# An antibody Fv against an alphaproteobacterial cyclase

The surface that this antibody Fv covered on its target, a cyclase from Alphaproteobacteria, took in parts of two helices, neighbouring strands, and loops rich in charged side chains. All structures and binding outcomes described here were computed, not measured.

Target sequence: MASLIIHHKVRDYAAWRSGYDAHESSRVGAGITNGRVYCNVEDPDDIVIVANVSDQAKARDWMAGDDLKAAMQKAGVLGAPTIHLIG

Starting Fv: VH: QVQLVQSGAEVKKPGSSVKVSCKASGGTFDFYMASWVRQAPGQGLEYLGWIFEDTDFPKYNEKFKGRVTITADKSTSTAYMELSSLRSEDTAVYYCAREYTDEKKGGPRLDYWGQGTMVTVSS VL: DVVMTQSPLSLPVTLGQPASISCRSSQSRVGDNVPIQVYWFQQRPGQSPRRLIYKTSNRDSGVPDRFSGSGSGTDFTLKISRVEAEDVGVYYCMQRTADPYTFGQGTKLEIK

Modelled complex:
């Protein structure tokens, strides 16, 4: 079981969380589950997500996909996210 | 001097709609978010919704779902709020608030408010 | 919805004396681990609201340093170290971590 770590800033946490939650079925389809959302203790708009990965190939395809890019832009993710797939 | 100027007061009948504008003037603007807040006479502040001005992505308070529409026109630096199916309880001053900040750093947020638009709903 | 509760609702203060306004949120966190942050607004008589404090303790540009914000968990405070005549108005706390954004009911500050 691998883990996925995503770090990015957002324009507004509440707006981003709505979009993040709405995108759950896409993550599950890629074998990404048990998403846990954290923020920097000094900035609630500075977000880290930690999740479980059951299929590394599917997760890599998901991370590179246009669906994720569009969802992040719509949800107000700032800049390029830092993404780590770790074992 | 950046100023947000809202459209003038309106008197409406129940069941009609109102559209309030919020135009920025007096400088160069790169606002990323416009919010709408209302204040009924003698009451506190109530949040209606917002829009990301660069991606045209709105979010609404579920209390008003189906009745409120928020839009922005970046070419005229104007944000809009439309409230439909008006009721007497919608009588309030409607404010726009727009935000400017350094997106990458999350630096100091500059929060600008319009002068308010009185909307009166009466039969 | 996250409920923001202010006290006192009416705050008569002598010029030059300190003032303190409390704001309590109905929860300390949103989702898994995101703590509530509080924003403070001032509405002078006949005027639009003006933000004083963002993210609990940060003063906006142009806000006098006699205003300060603090707090964590569910308990937040706006302090005015020395009240001036221009400080008369209604003060609102707000949270924008949870959707929808919600305001406290307001605290009316008056000079007695």
């Amino acid at each position: 079981m691998a883990s996925l770590i995503i770090h990015h800033k957002v324009r507004d946490y509440a707006a981003w969380r709505s979009g993040y939650d709405a995108h759950e079925s896409s993550r599950v389809g890629a074998g990404i589950t048990n998403g846990r959302v954290y923020c920097n203790v000094e900035d609630p708009d500075d977000i880290v997500i930690v999740a479980n990965v059951s299929d590394q190939a599917k997760a890599r395809d998901w991370m590179a996909g246009d669906d994720l890019k569009a969802a992040m832009q719509k949800a107000g993710v700032l800049g390029a996210p830092t993404i780590h797939l770790i074992g | 001097q950046v100023q947000l100027v809202q459209s003038g007061a309106e008197v409406k009948k129940p069941g009609s709609s109102v559209k309030v504008s919020c135009k920025a003037s007096g400088g160069t603007f790169d606002f990323y978010m416009a919010s709408w807040v209302r204040q009924a006479p003698g009451q506190g502040l109530e949040y209606l919704g917002w829009i990301f001005e660069d991606t045209d992505f709105p979010k609404y308070n579920e209390k008003f779902k189906g009745r409120v529409t928020i839009t922005a026109d970046k070419s005229t630096s104007t944000a809009y709020m439309e409230l439909s199916s008006l009721r007497s309880e919608d009588t309030a001053v409607y404010y726009c608030a727009r935000e400017y900040t350094d997106e990458k750093k999350g630096g100091p947020r500059l929060d600008y408010w319009g002068q308010g638009t009185m909307v009166t709903v009466s039969s | 919805d996250v409920v923001m509760t202010q006290s006192p609702l009416s705050l008569p203060v002598t010029l030059g004396q300190p003032a303190s306004i409390s704001c309590r949120s109905s929860q300390s966190r949103v989702g898994d681990n995101v703590p509530i942050q509080v924003y403070w607004f001032q509405q002078r008589p006949g005027q639009s609201p003006r933000r004083l404090i963002y993210k609990t303790s940060n003063r906006d540009s142009g806000v006098p340093d006699r205003f300060s914000g603090s707090g964590s968990g569910t308990d937040f405070t706006l302090k005015i170290s020395r009240v001036e005549a221009e400080d008369v108005g209604v003060y609102y706390c707000m949270q924008r971590t949870a959707d929808p954004y919600t305001f406290g009911q307001g605290t009316k500050l008056e000079i007695k």

Numbering is sequential along each chain. Binder residues are marked VH or VL, and unmarked residues belong to the target.

In the starting model, VH Asp54 and VH Glu103 formed salt bridges with target Arg11, while VH aromatic rings lay against the helices around Ala15 and Lys74. VL Arg96 paired with Asp12, and VL CDR1 rested on Tyr13, Tyr38, Cys39 and Pro44. VL Lys55 and VH Arg109 faced the acidic loop containing Asp43 and Asp45. Each mutant was built on, and compared with, the best design so far, called the incumbent.

## The helices and the adjoining strand

The first mutant had leucine in place of both VH Tyr32 and VH Phe52, tyrosine in place of VH Arg109, and arginine in place of VL Asn33. Predicted binding was reduced. VH Tyr109 lost the salt bridge to Asp45, and VH Leu52 only grazed the target where phenylalanine had packed against Ala15, Ala75 and Gly76. VH Leu32 still met Arg11, and VL Arg33 added contact with Arg36.

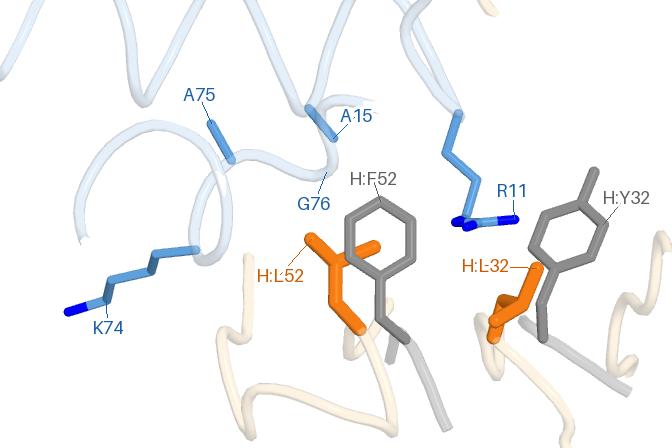
Leucine in place of VH Phe52 and VH Tyr32, with old side chains gray, new ones orange, and target residues including Arg11, Ala15 and Ala75 blue. These views use one predicted model apiece and draw its polar contacts as dashes; the text follows the consensus of the predictions, so the two can differ.

Tryptophan in place of VH Phe57, glutamate in place of VL Val34, arginine in place of VL Lys55 and lysine in place of VL Arg96 were together predicted to destabilize the complex greatly. The original residues had touched Lys74, Tyr13, the acidic loop and Asp12, respectively. The mutant could not be placed reliably, so its contacts offered no explanation.

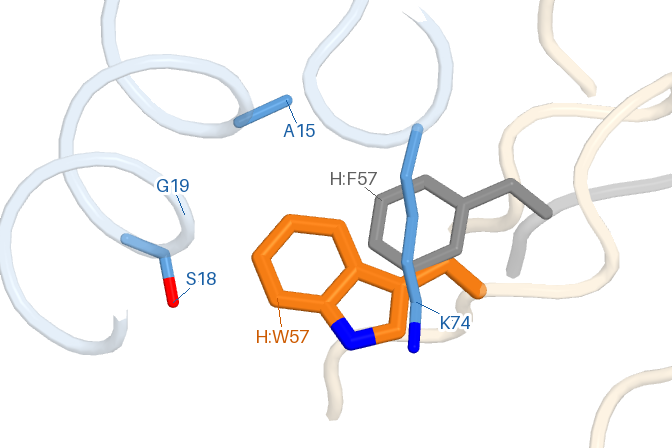
Tryptophan in place of VH Phe57, with target Ala15, Ser18, Gly19 and Lys74.

A mutant with isoleucine in place of both VL Val34 and VL Tyr101, lysine in place of VL Arg96, and proline in place of VL Ala98 came out behind in the prediction. Its pose was also uncertain. Altering both the salt-bridge partner and the hydrogen-bond partner of Asp12 may have contributed.

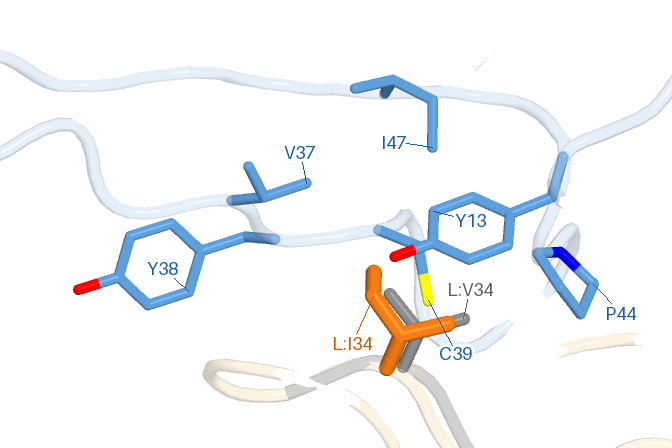
Isoleucine in place of VL Val34, with target Tyr13, Val37, Tyr38 and Cys39.

## Around the acidic loop

With serine in place of VH Asp30 and phenylalanine in place of VL Gln37, predicted binding was improved. Glutamine had reached only Pro44, whereas the ring spread across Cys39, Val41, Glu42, Asp43 and Pro44. Even a charged loop offers backbone and carbon surfaces for a flat ring to cover. This seemed the likelier source of the gain, since VH position 30 made no lasting contact in either form. Elsewhere, VH Lys59 gained a hydrogen bond to Ser18. Both mutations passed into the new incumbent.

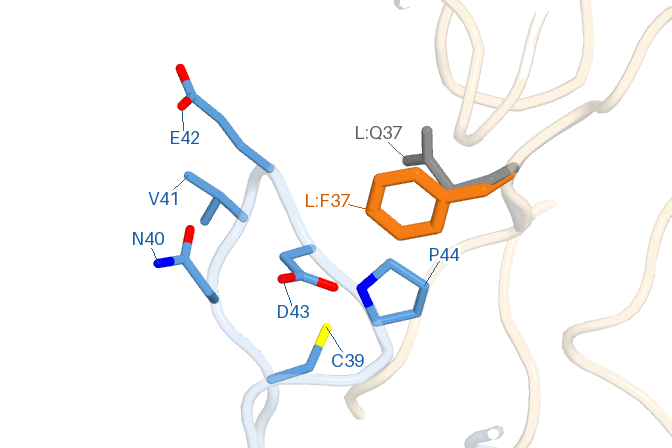
Phenylalanine in place of VL Gln37, with target Cys39 through Pro44.

Given histidine in place of VH Asp54 and glutamine in place of VL Lys55, the Fv was predicted to bind more weakly. Histidine gave up the salt bridge to Arg11, although VH Glu103 regained one that had lapsed in the incumbent. Glutamine offered a hydrogen bond to Asp43 where lysine had paired with Asp43 and Asp45. The loss of complementary charges was a plausible cause.

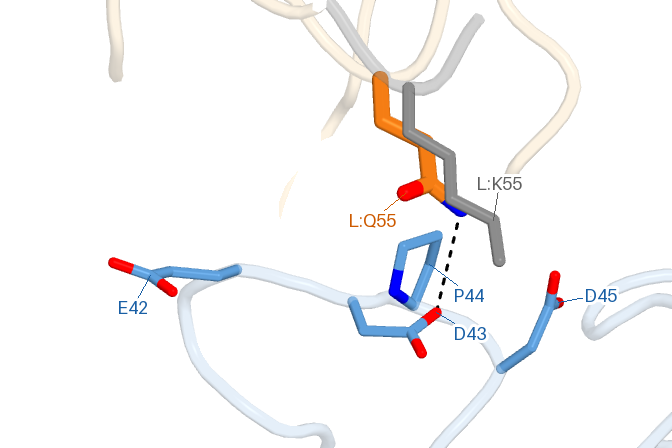
Glutamine in place of VL Lys55, with target Glu42 through Asp45.

The next mutant carried glutamine in place of both VH Tyr32 and VH Arg109, leucine in place of VL Asn33, and tyrosine in place of VL Arg96. It fell far behind in the prediction. The arginines' salt bridges to Asp45 and Asp12 disappeared, as did hydrogen bonds to the backbones of Arg11 and Val37. VL Tyr96 hydrogen-bonded to both aspartates, but these neutral contacts apparently could not cover the combined losses.

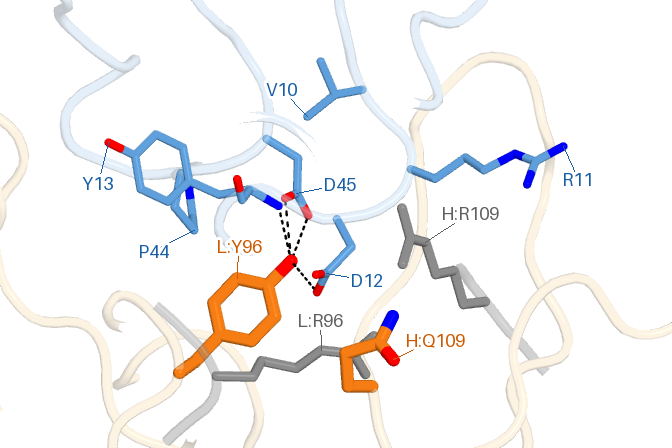
Tyrosine in place of VL Arg96 and glutamine in place of VH Arg109, with target Arg11, Asp12 and Asp45.

Leucine in place of VH Phe52, with glutamine in place of VL Phe37, sharply reduced predicted binding. Packing at VL position 37 shrank back to Pro44, and VH Leu52 kept Ala15 but lost Arg11 and Gly76. The result fitted a role for the ring on the acidic loop without isolating it.

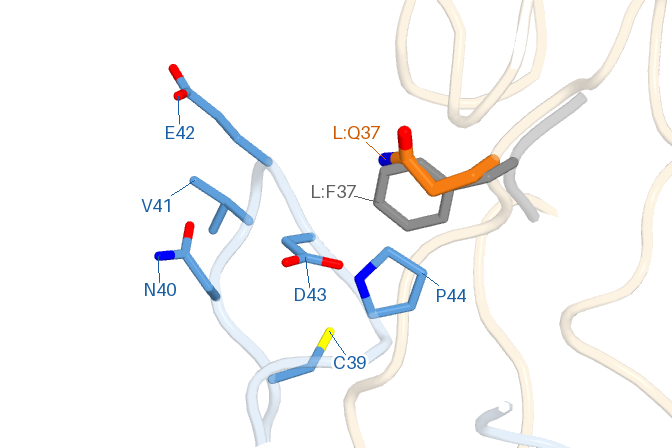
Glutamine in place of VL Phe37, with target Cys39 through Pro44.

## The charged centre and its rim

Tryptophan in place of VH Glu103 and asparagine in place of VL Arg96 were predicted to destabilize the complex severely. In the incumbent, the glutamate only brushed Leu78 and Gly79, while the arginine paired with Asp12. No dependable pose emerged, leaving added bulk and lost charge as conjectures.

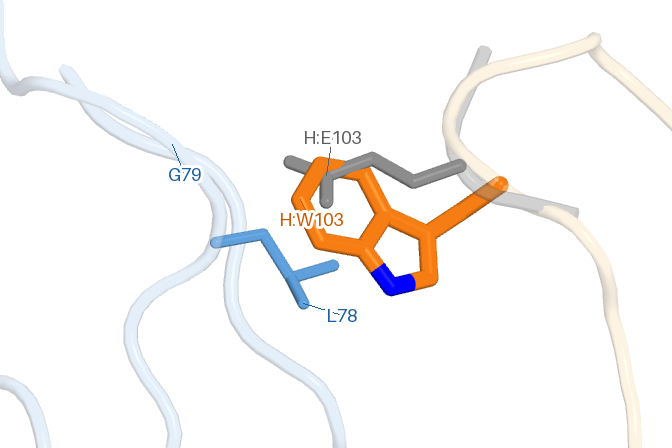
Tryptophan in place of VH Glu103, overlaid on the incumbent's pose, with target Leu78 and Gly79.

Another mutant combined aspartate in place of VH Ser30, leucine in place of VH Phe52, lysine in place of VH Arg109, and serine in place of VL Phe37. Predicted binding was reduced. The small serine scarcely reached Pro44, giving up the ring's broad packing, and leucine again kept only Ala15. Lysine preserved the salt bridge to Asp45 but not the hydrogen bond to the Arg11 backbone.

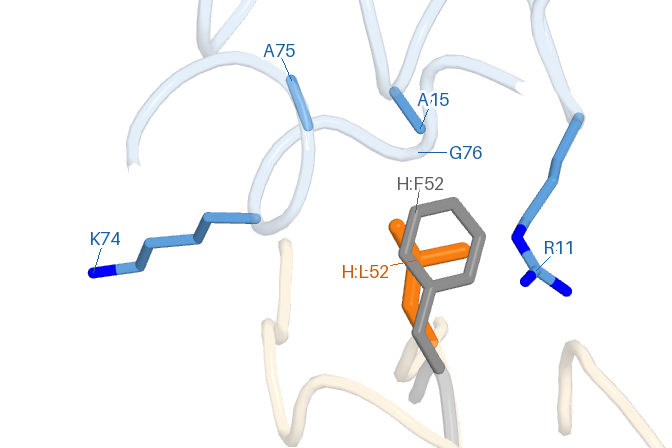
Leucine in place of VH Phe52, with target Arg11, Ala15 and Lys74 through Gly76.

Valine in place of VH Trp50 and lysine in place of VH Arg109 left predicted binding essentially unchanged, and the incumbent stayed. Valine lost the packing against Ala15, and this time lysine only skimmed Arg11 and Asp45. Either those contacts were dispensable, or new packing of VL Val34 against Val37 and Tyr38 compensated.

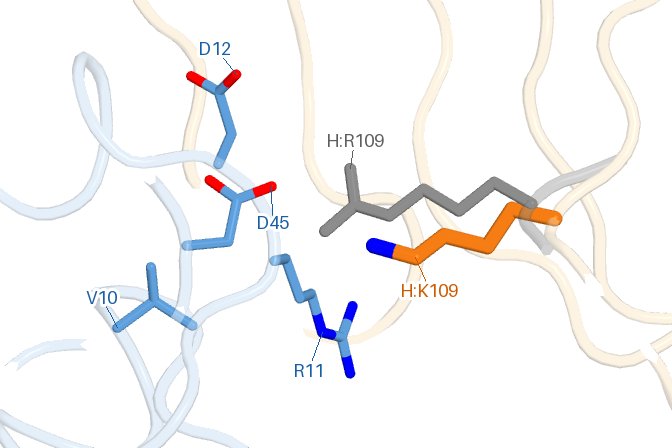
Lysine in place of VH Arg109, with target Val10, Arg11, Asp12 and Asp45.

With isoleucine in place of VL Phe37 and arginine in place of VL Asp99, the Fv was predicted to bind much more weakly. The ring had covered the acidic loop, whereas the aspartate had hardly met Ala14. A branched side chain may substitute poorly for a flat one, but the pose was too uncertain to show this.

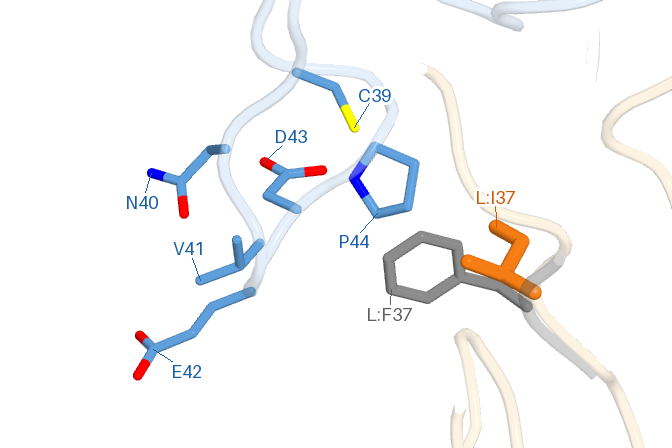
Isoleucine in place of VL Phe37, with target Cys39 through Pro44.

Phenylalanine in place of VH Tyr32, tyrosine in place of VH Phe52, arginine in place of VL Asn33 and leucine in place of VL Val34 greatly reduced predicted binding. VH Tyr52 lost Arg11 and Gly76, and VL Arg33 lost the hydrogen bond to the Val37 backbone. Yet VH Phe32 and VL Leu34 both gained packing, so the contacts did not readily explain so large a drop.

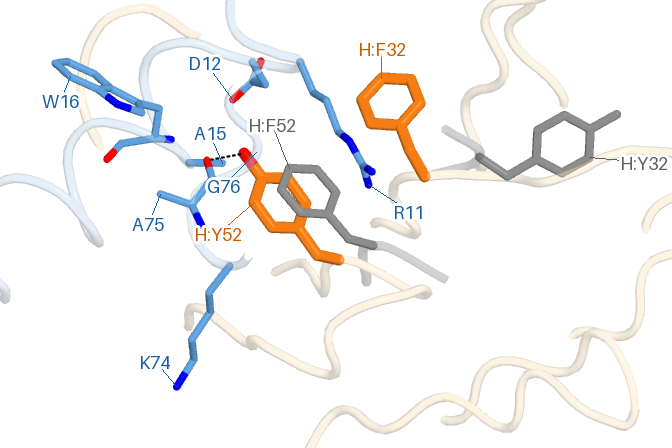
Tyrosine in place of VH Phe52 and phenylalanine in place of VH Tyr32, with target Arg11, Ala15 and Gly76.

A mutant with aspartate in place of VH Glu103 and valine in place of VL Tyr39 came out about level in the prediction and was not kept. The shorter acid still brushed Leu78, and valine gave up only a glancing contact with Pro44. Such marginal contacts probably contributed little.

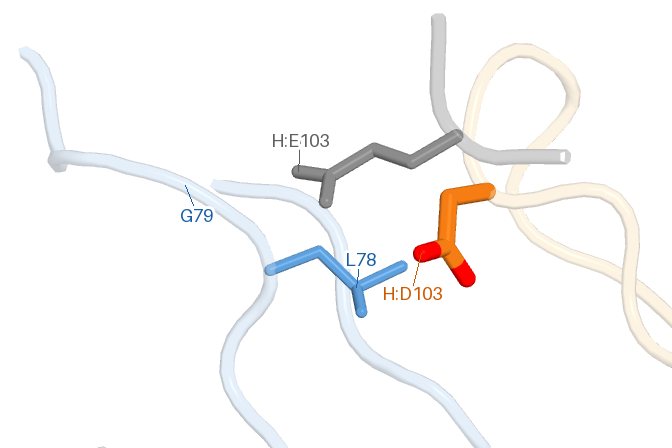
Aspartate in place of VH Glu103, with target Leu78 and Gly79.

## Target Asp12 and the nearby helices

Aspartate in place of VH Ser30 and glycine in place of VL Arg96 were predicted to destabilize the complex. Glycine, lacking a side chain, gave up the salt bridge to Asp12, and the hydrogen bond from VH Lys59 to Ser18 also vanished. Because VH position 30 remained off the target, removal of the arginine was the likelier cause.

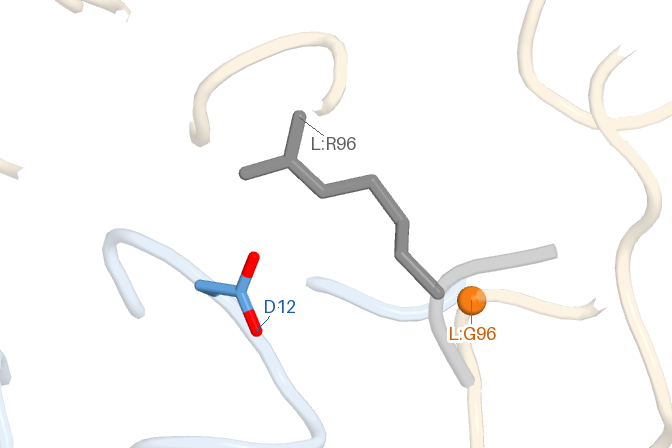
Glycine in place of VL Arg96, with target Asp12.

With leucine in place of VH Phe52 and serine in place of VH Thr55, the mutant came out ahead in the prediction. Threonine had only grazed Gln73 and Lys74, but serine packed against Lys74 and hydrogen-bonded to its backbone. Leucine lay against Ala15 and Ala75, while VH Met33 reached Asp12 and VH Phe57 reached Gly19. The smaller pair may have let the binder loop settle closer, and leucine's earlier setbacks may have reflected its accompanying mutations. This mutant became the incumbent.

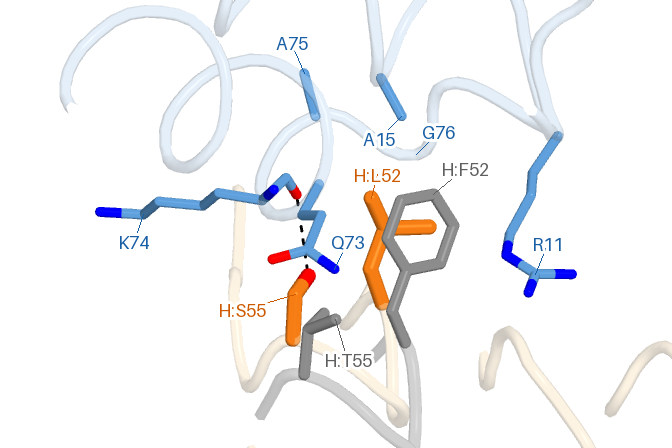
Leucine in place of VH Phe52 and serine in place of VH Thr55, with target Ala15, Lys74 and Ala75.

Leucine in place of VH Met33, glutamine in place of VH Asp111, serine in place of VL Asp99 and lysine in place of VL Tyr101 gave an Fv predicted to bind more tightly. Lysine turned a hydrogen bond with Asp12 into a salt bridge, VH Leu33 kept the packing there, and VH Arg109 gained a hydrogen bond to the Val10 backbone. The replaced aspartates had made little or no contact, though removing them may have eased repulsion from this acidic surface. No mutation could be credited alone, and all four were kept.

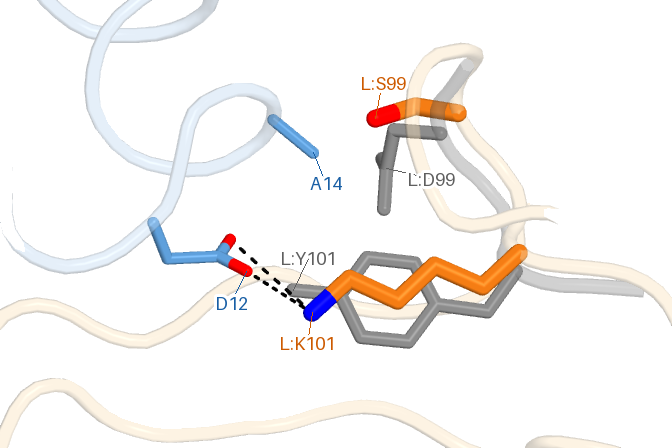
Lysine in place of VL Tyr101 and serine in place of VL Asp99, with target Asp12 and Ala14.

## The interface as a whole

That mutant was the best overall, with a confidently modelled interface and predicted binding far better than at the start. It had acquired Ser30, Leu33, Leu52, Ser55 and Gln111 in VH, and Phe37, Ser99 and Lys101 in VL.

Final Fv: VH: QVQLVQSGAEVKKPGSSVKVSCKASGGTFSFYLASWVRQAPGQGLEYLGWILEDSDFPKYNEKFKGRVTITADKSTSTAYMELSSLRSEDTAVYYCAREYTDEKKGGPRLQYWGQGTMVTVSS VL: DVVMTQSPLSLPVTLGQPASISCRSSQSRVGDNVPIFVYWFQQRPGQSPRRLIYKTSNRDSGVPDRFSGSGSGTDFTLKISRVEAEDVGVYYCMQRTASPKTFGQGTKLEIK

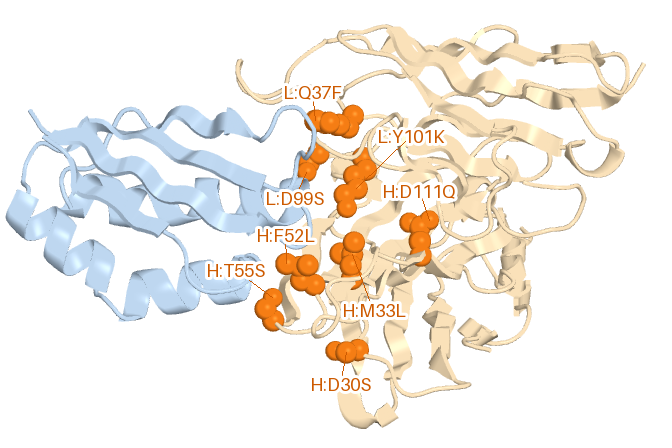
The final complex, with the target pale blue, the binder pale orange, and side chains differing from the start as orange spheres.

Although mutations always came in groups, the predictions broadly favored matching this target's charges: VL Arg96 and VL Lys101 at Asp12, VL Lys55 at Asp43 and Asp45, and VH Asp54 at Arg11. They also favored a flat aromatic ring at VL position 37 across the acidic loop, and nonpolar VH Leu52 paired with small, hydrogen-bonding VH Ser55 near Lys74 and Ala75. The substitutions tried at VH Trp50 and VL Tyr39 were tolerated, alongside charge-preserving ones at VH Arg109 and VH Glu103. The clearest changes to avoid were replacing VL Arg96, even with lysine, and giving up VL Phe37, since every mutant that did either was predicted to bind more weakly.